Student: The target is an Rrf2 family transcriptional regulator from Candidatus Marinimicrobia: MIQVTKAGEYGLRALAYLVNQGPGVKVSIAEISQARQIPEPYLRKLLKPLIQKGILVSIRGVAGGVMVGRPLEEITFLEVIEALEGPINLNTCLVHNETCQFIGDCGMHPVWIEAQEAMFKILGGKTLNALLDPH

The starting binder is an antibody Fv: VH: EVQLVESGGGLVQPGGSLRLSCAASGYTFGTYYINWVRQAPGKGLEWVGDILFYFGITNYNQNFKDRFTISRDKSKNTAYLQMNSLRAEDTAVYYCARRLYPGSASSGMAYWGQGTLVTVSS VL: DIQMTQSPSSLSASVGDRVTITCRASESVSDLLDNYLNWFQQKPGKAPKLLIYSADNLLSGVPSRFSGSGSGTDFTLTISSLQPEDFATYYCHQSLSVTEAFGQGTKVEIK

Co-folded model of the target and the binder:
Amino acid sequence: MIQVTKAGEYGLRALAYLVNQGPGVKVSIAEISQARQIPEPYLRKLLKPLIQKGILVSIRGVAGGVMVGRPLEEITFLEVIEALEGPINLNTCLVHNETCQFIGDCGMHPVWIEAQEAMFKILGGKTLNALLDPH
Amino acid sequence: EVQLVESGGGLVQPGGSLRLSCAASGYTFGTYYINWVRQAPGKGLEWVGDILFYFGITNYNQNFKDRFTISRDKSKNTAYLQMNSLRAEDTAVYYCARRLYPGSASSGMAYWGQGTLVTVSS
Amino acid sequence: DIQMTQSPSSLSASVGDRVTITCRASESVSDLLDNYLNWFQQKPGKAPKLLIYSADNLLSGVPSRFSGSGSGTDFTLTISSLQPEDFATYYCHQSLSVTEAFGQGTKVEIK
């Protein structure tokens, strides 16, 4: 089955909450945890790769928390999903060409490449603006 | 290539002021925290403070917070350390340093400049 | 504020020796997700160089003879076989608290 993990799903739910608080708004980990029903330790684990990629920034101190690190139109769904899930591949032969003994003569390998490129074009063409609630 | 370069050090009299600069070539600081660290002659390292470059949010070592101000200019890709009411014990090499990860306030300081010497003497 | 104490303050060693430096924090510098403890090497007239981050992660390009261990309040830097280029001063550093801190340093000298 091809699907995002719980990490991907909950990470996107946390981001959707944070994005809708507005640009430059700091939000505490506790607030996100309560609003999205994600235990604080798990939420911190989800947010860490987003911070390390600069999608989010962390703020120290009593009034600290997290906020969006770049303009929403500059942050793609693809980069968010890859931060949360790691590199995404539709089939194992797309991870390492040398892992399939039939590379070069495989009728399925080009099909997997084409499918993966189509998925990346869509996810790479959508930005976090899509998470904004309508007025 | 990641390079940090400090400038603005020199000789200043007690009670004087000096502004240090930290610039990078080859990339923008973006959402990195930029740190100031100093080292008095023959002494250890002392963290002065940092700035979240894009947003201008600062943190200070309490020993310096009344006399030192950290700021930045996004258009020049430059962070600053403004030092006022300088004392002889502020004589040190001042380094700027960037964190390993963008967005992180707590990751290790992976990239350092060469340092700039500030001498506070009559 | 979290204070960092290194031991020893200095040591003399020969090429090939195993060197161990300890760092103690006045409060835990660890949580469930990370150890906020870093190790730096500094040679005279040079900027510090990051060796190890998160207590035990070797930075890319740092020789494998360097290793770190520990959690909570007690941390160790080990050099398994000292080389001529390893004679330097070593600092531990905590990055957890609002005011960050370095240890006082450990000078490793040639015997």

What does the site look like?

Tutor: It combines a helical, largely basic patch (Pro41, Arg44, Lys45, Lys48, Gln52), strands bearing Val57, Ser58, Ile59 and Met67, and a loop presenting Arg60. Binder residues are marked HC or LC for heavy or light chain, numbered sequentially along each; unmarked residues are the target's. All structures, and all judgments that binding rises, falls or holds, are computed rather than measured.

Student: HC Arg99 sits near the like-charged Arg60, and LC Val98 grazes Arg60 and Gly61. Is the binder improved by HC R99N + LC V98W?

Tutor: It appears not; predicted binding worsens greatly. No reliable pose emerges, so contacts cannot explain why.

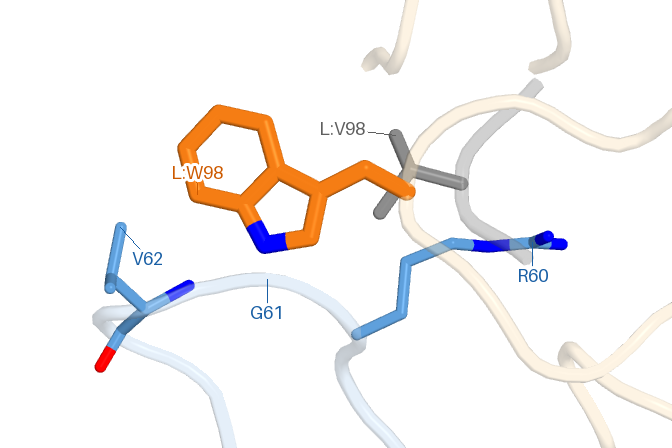
LC V98W beside target Arg60, Gly61 and Val62, with the old side chain gray, the new one orange and target residues blue. The close-ups each come from a single predicted structure, whose polar contacts are dashed; the description keeps to bonds found in a majority of the models.

Student: HC Tyr54 only brushes Gly69 and Pro71. True or false: the HC Y54K candidate binds less tightly than the working design.

Tutor: True, it is predicted to bind less tightly, although the lysine hydrogen-bonds to the Gly69 backbone. Extra positive charge may suit this basic site poorly.

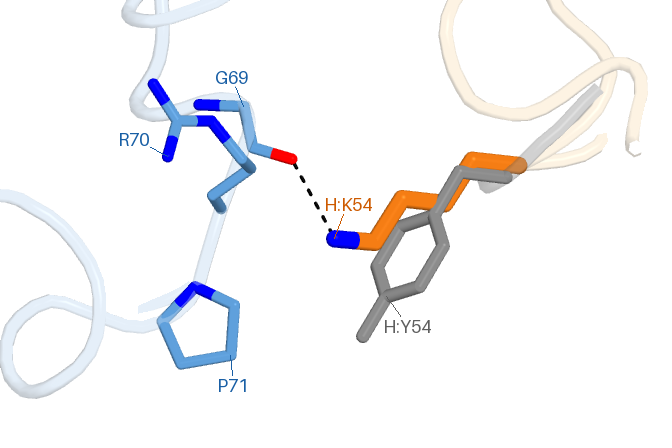
HC Y54K beside target Gly69, Arg70 and Pro71.

Student: LC Leu32 rests on Pro41, and the LC Ser97 backbone hydrogen-bonds to Arg60. Does binding get worse or better with LC L32F + LC S97D?

Tutor: Worse, the prediction says. Phenylalanine touches both Pro41 and Arg44, and aspartate keeps the backbone bond, so the contacts leave the loss unexplained.

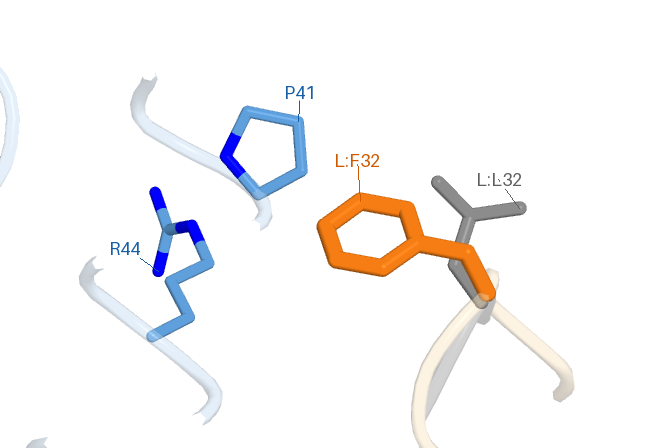
LC L32F beside target Pro41 and Arg44.

Student: HC Tyr101 lies against Gln52, and LC Leu32 against Pro41. Assess whether HC Y101Q + LC L32F gains or loses affinity.

Tutor: It is expected to lose a great deal, and cannot be placed confidently. Losing the tyrosine ring may matter, but neither substitution is isolated.

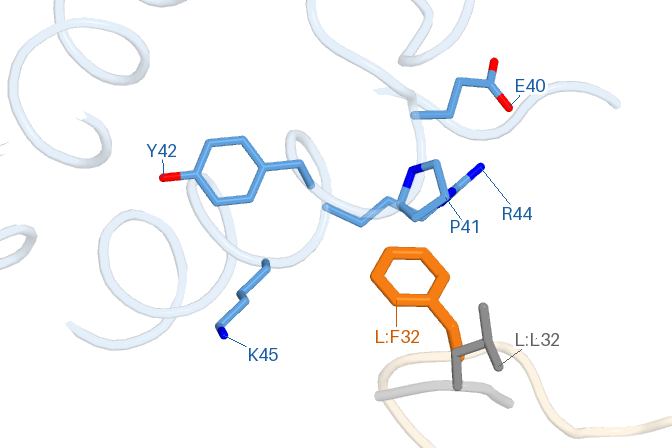
LC L32F beside target Pro41, Arg44 and Lys45.

Student: HC Tyr33 hydrogen-bonds to the Ser58 backbone. Is the binder improved by HC Y33W?

Tutor: It appears not; predicted binding hardly changes. Tryptophan keeps that bond and reaches Ile59, while LC Val98 gains a backbone bond to Arg60. These additions apparently bring little, and the starting sequence remains the working design.

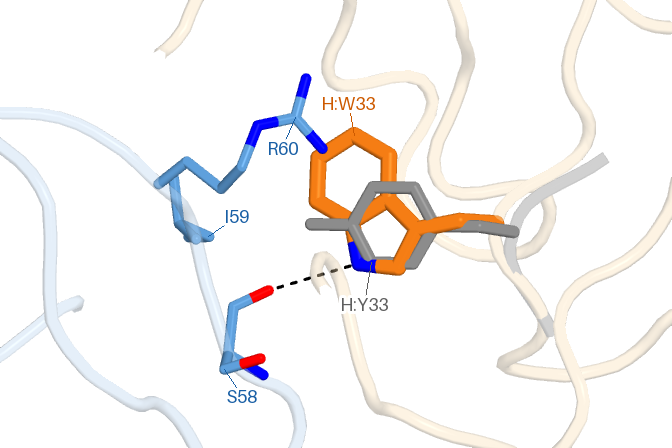
HC Y33W beside target Ser58, Ile59 and Arg60.

Student: HC Tyr33 bonds to Ser58, while LC Glu100 lies against Arg60 in a salt bridge. True or false: HC Y33W + LC E100D binds less tightly.

Tutor: False; it is predicted to bind more tightly, and both substitutions enter the working design. The previous candidate's added contacts recur, and aspartate keeps the salt bridge without the packing. Since tryptophan alone is neutral, LC E100D seems to make the difference here, perhaps because a shorter side chain positions the charge better.

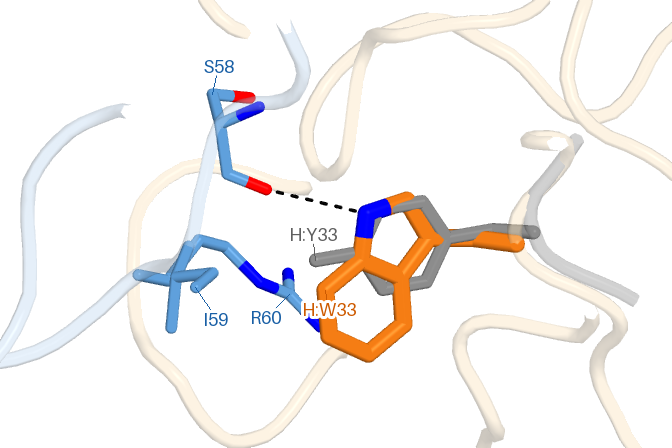
HC Y33W, in the paired candidate, beside target Ser58, Ile59 and Arg60.

Student: HC Asp50 and LC Asp100 both form salt bridges with Arg60. Does binding get worse or better with HC D50Y + LC D100Y?

Tutor: Far worse, by prediction, with no dependable pose. Two bulky neutral rings probably deprive Arg60 of its charge partners.

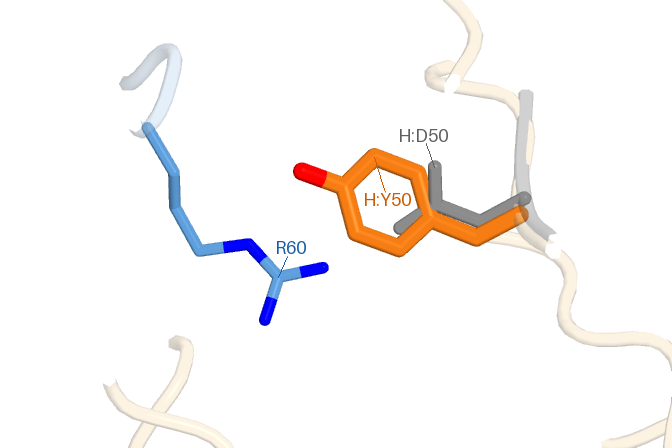
HC D50Y, laid onto the earlier design's pose, beside target Arg60.

Student: HC Leu52 contacts Val57. Assess whether HC L52I gains or loses affinity.

Tutor: It is expected to lose affinity. Isoleucine still contacts Val57, so the cause is unclear; branching nearer the backbone may fit less well.

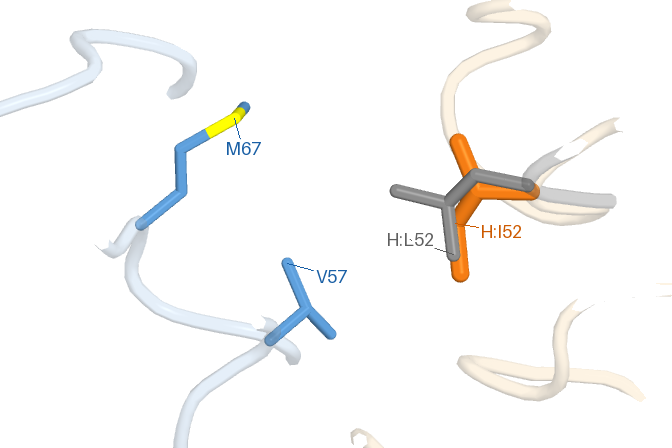
HC L52I beside target Val57 and Met67.

Student: LC Thr99 has no lasting contact with the target. Is the binder improved by LC T99P?

Tutor: It appears so; predicted binding improves, and the working design takes it up. Proline makes no lasting contact either, and the backbone bonds from LC Ser97 and LC Val98 to Arg60 disappear. Contacts do not explain the gain, though proline may stiffen the loop in a useful shape.

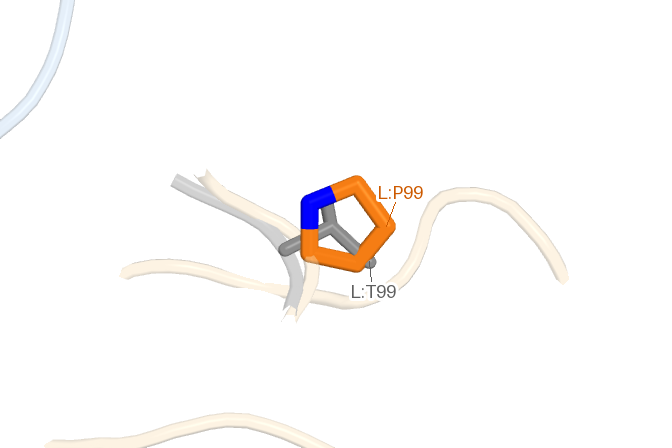
LC T99P, with no target residue close enough to draw.

Student: HC Thr31 rests on Val57 and Gly69, HC Ser104 skims Ile51 and Ser58, and LC Ser97 now grazes Arg60. True or false: HC T31N + HC S104K + LC S97L binds less tightly.

Tutor: True, far less tightly in the prediction, which finds no convincing pose. Lysine might crowd or repel this basic surface, but any of the three could be responsible.

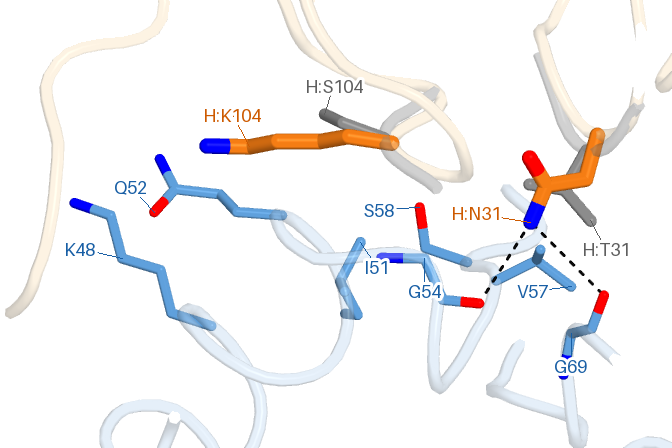
HC T31N + HC S104K beside target Lys48, Ile51, Val57, Ser58 and Gly69.

Student: HC Arg99 is near Arg60, HC Pro102 nestles against Gln52, Lys53 and Gly54, and LC Val98 leans on Arg60. Does binding get worse or better with HC R99Y + HC P102F + LC V98T?

Tutor: Much worse, as modelled, and the pose is uncertain. Replacing proline may disturb the loop's fit, though its share cannot be separated.

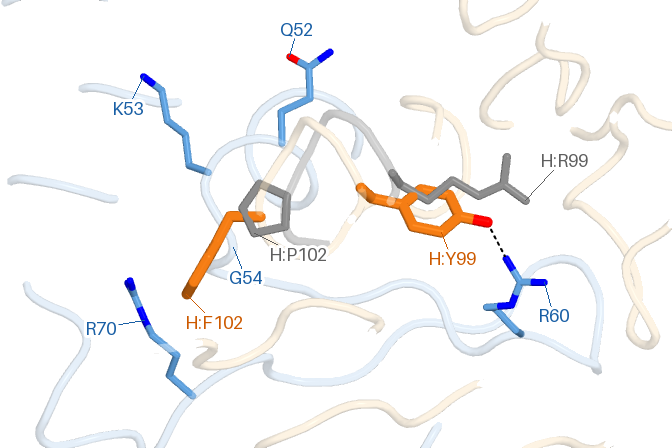
HC P102F + HC R99Y beside target Gln52, Lys53, Gly54 and Arg60.

Student: HC Gly103 hydrogen-bonds through its backbone to Ser58, and LC Ser97 grazes Arg60. Assess whether HC G103P + LC S97L gains or loses affinity.

Tutor: A large loss is expected. The new proline keeps the backbone-to-backbone bond with Ser58 and meets Val57, HC Ala105 reaches Ile59, and leucine only brushes Arg60. However, the other bond from that position to Ser58 goes, and HC Pro102 leaves Gln52, Lys53 and Gly54. The loop may need glycine's flexibility.

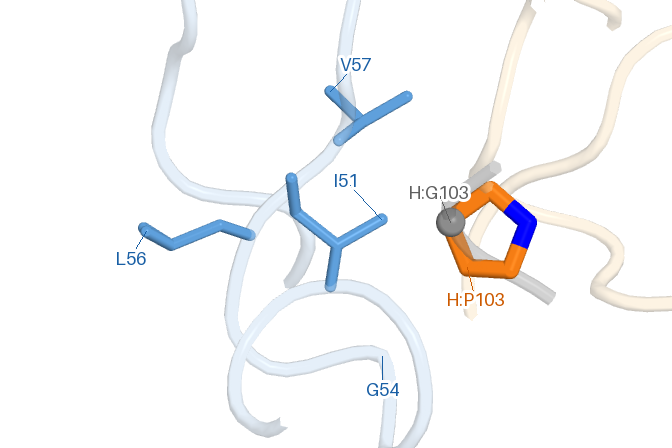
HC G103P beside target Ile51, Gly54, Leu56 and Val57.

Student: HC Tyr54 now lacks steady contact, HC Phe55 covers Gly24, Met67 and Gly69, and LC Val98 leans on Arg60. Is the binder improved by HC Y54V + HC F55Y + LC V98L?

Tutor: It appears so; computed binding strengthens, and all three are carried forward. Valine grazes Gly69, and leucine stays against Arg60. HC Tyr55 covers Gly24, Val57 and Met67 and hydrogen-bonds to the Val68 backbone. Its hydroxyl plausibly helps, but no candidate isolates it.

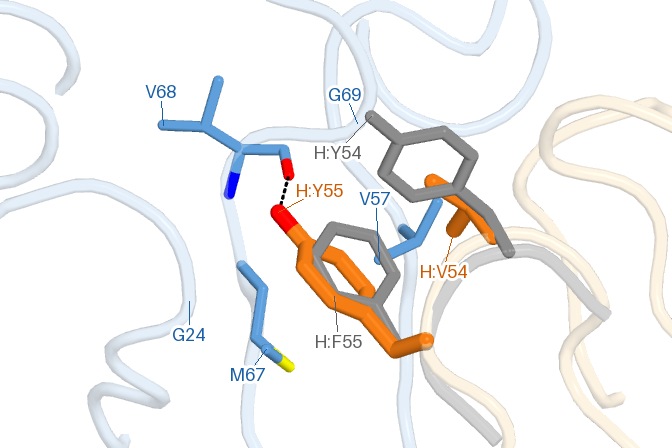
HC F55Y + HC Y54V beside target Gly24, Val57, Met67, Val68 and Gly69.

Student: The LC Ser95 backbone hydrogen-bonds to Arg60. True or false: LC S95G binds less tightly.

Tutor: False; predicted binding is roughly equal, so the working design keeps serine. The bond survives, presumably because it needs no side chain, and LC Leu33 gains a backbone bond to Lys48 without evident benefit.

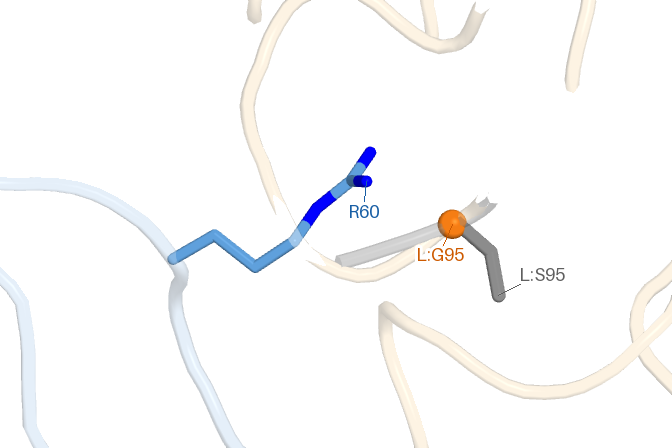
LC S95G beside target Arg60.

Student: Which design is best overall?

Tutor: HC Y33W + HC Y54V + HC F55Y + LC V98L + LC T99P + LC E100D. It is predicted to bind far better than the start, with a confidently modelled interface.

Its sequence is: VH: EVQLVESGGGLVQPGGSLRLSCAASGYTFGTYWINWVRQAPGKGLEWVGDILFVYGITNYNQNFKDRFTISRDKSKNTAYLQMNSLRAEDTAVYYCARRLYPGSASSGMAYWGQGTLVTVSS VL: DIQMTQSPSSLSASVGDRVTITCRASESVSDLLDNYLNWFQQKPGKAPKLLIYSADNLLSGVPSRFSGSGSGTDFTLTISSLQPEDFATYYCHQSLSLPDAFGQGTKVEIK

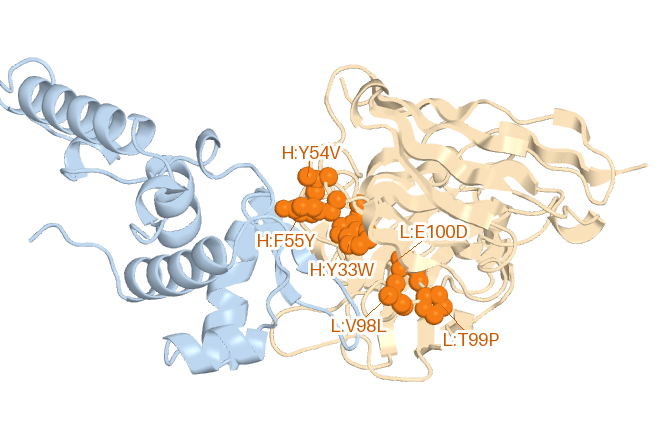
The final complex, target pale blue and binder pale orange, with side chains that differ from the start as orange spheres.

Student: What does this target want from a binder?

Tutor: The predictions favor short acidic side chains around Arg60, at HC Asp50 and LC Asp100, with LC Leu98 alongside and LC Pro99 in the loop. Along the strands, they favor aromatics that can hydrogen-bond to target backbone, HC Trp33 and HC Tyr55, with HC Thr31 and HC Leu52 on Val57 and HC Ile57 on Ile59. HC Tyr101, HC Pro102 and HC Gly103 fit the stretch from Gln52 to Ser58. On the helical patch, LC Leu32 and LC Leu33 supply packing, and LC Asp34 pairs with Lys48.

They disfavor lysine at HC 54 and isoleucine at HC 52. Judging only from combined substitutions, they also disfavor removing the acids around Arg60, placing phenylalanine at LC 32, or replacing HC Arg99 or the residues from HC Tyr101 to HC Ser104.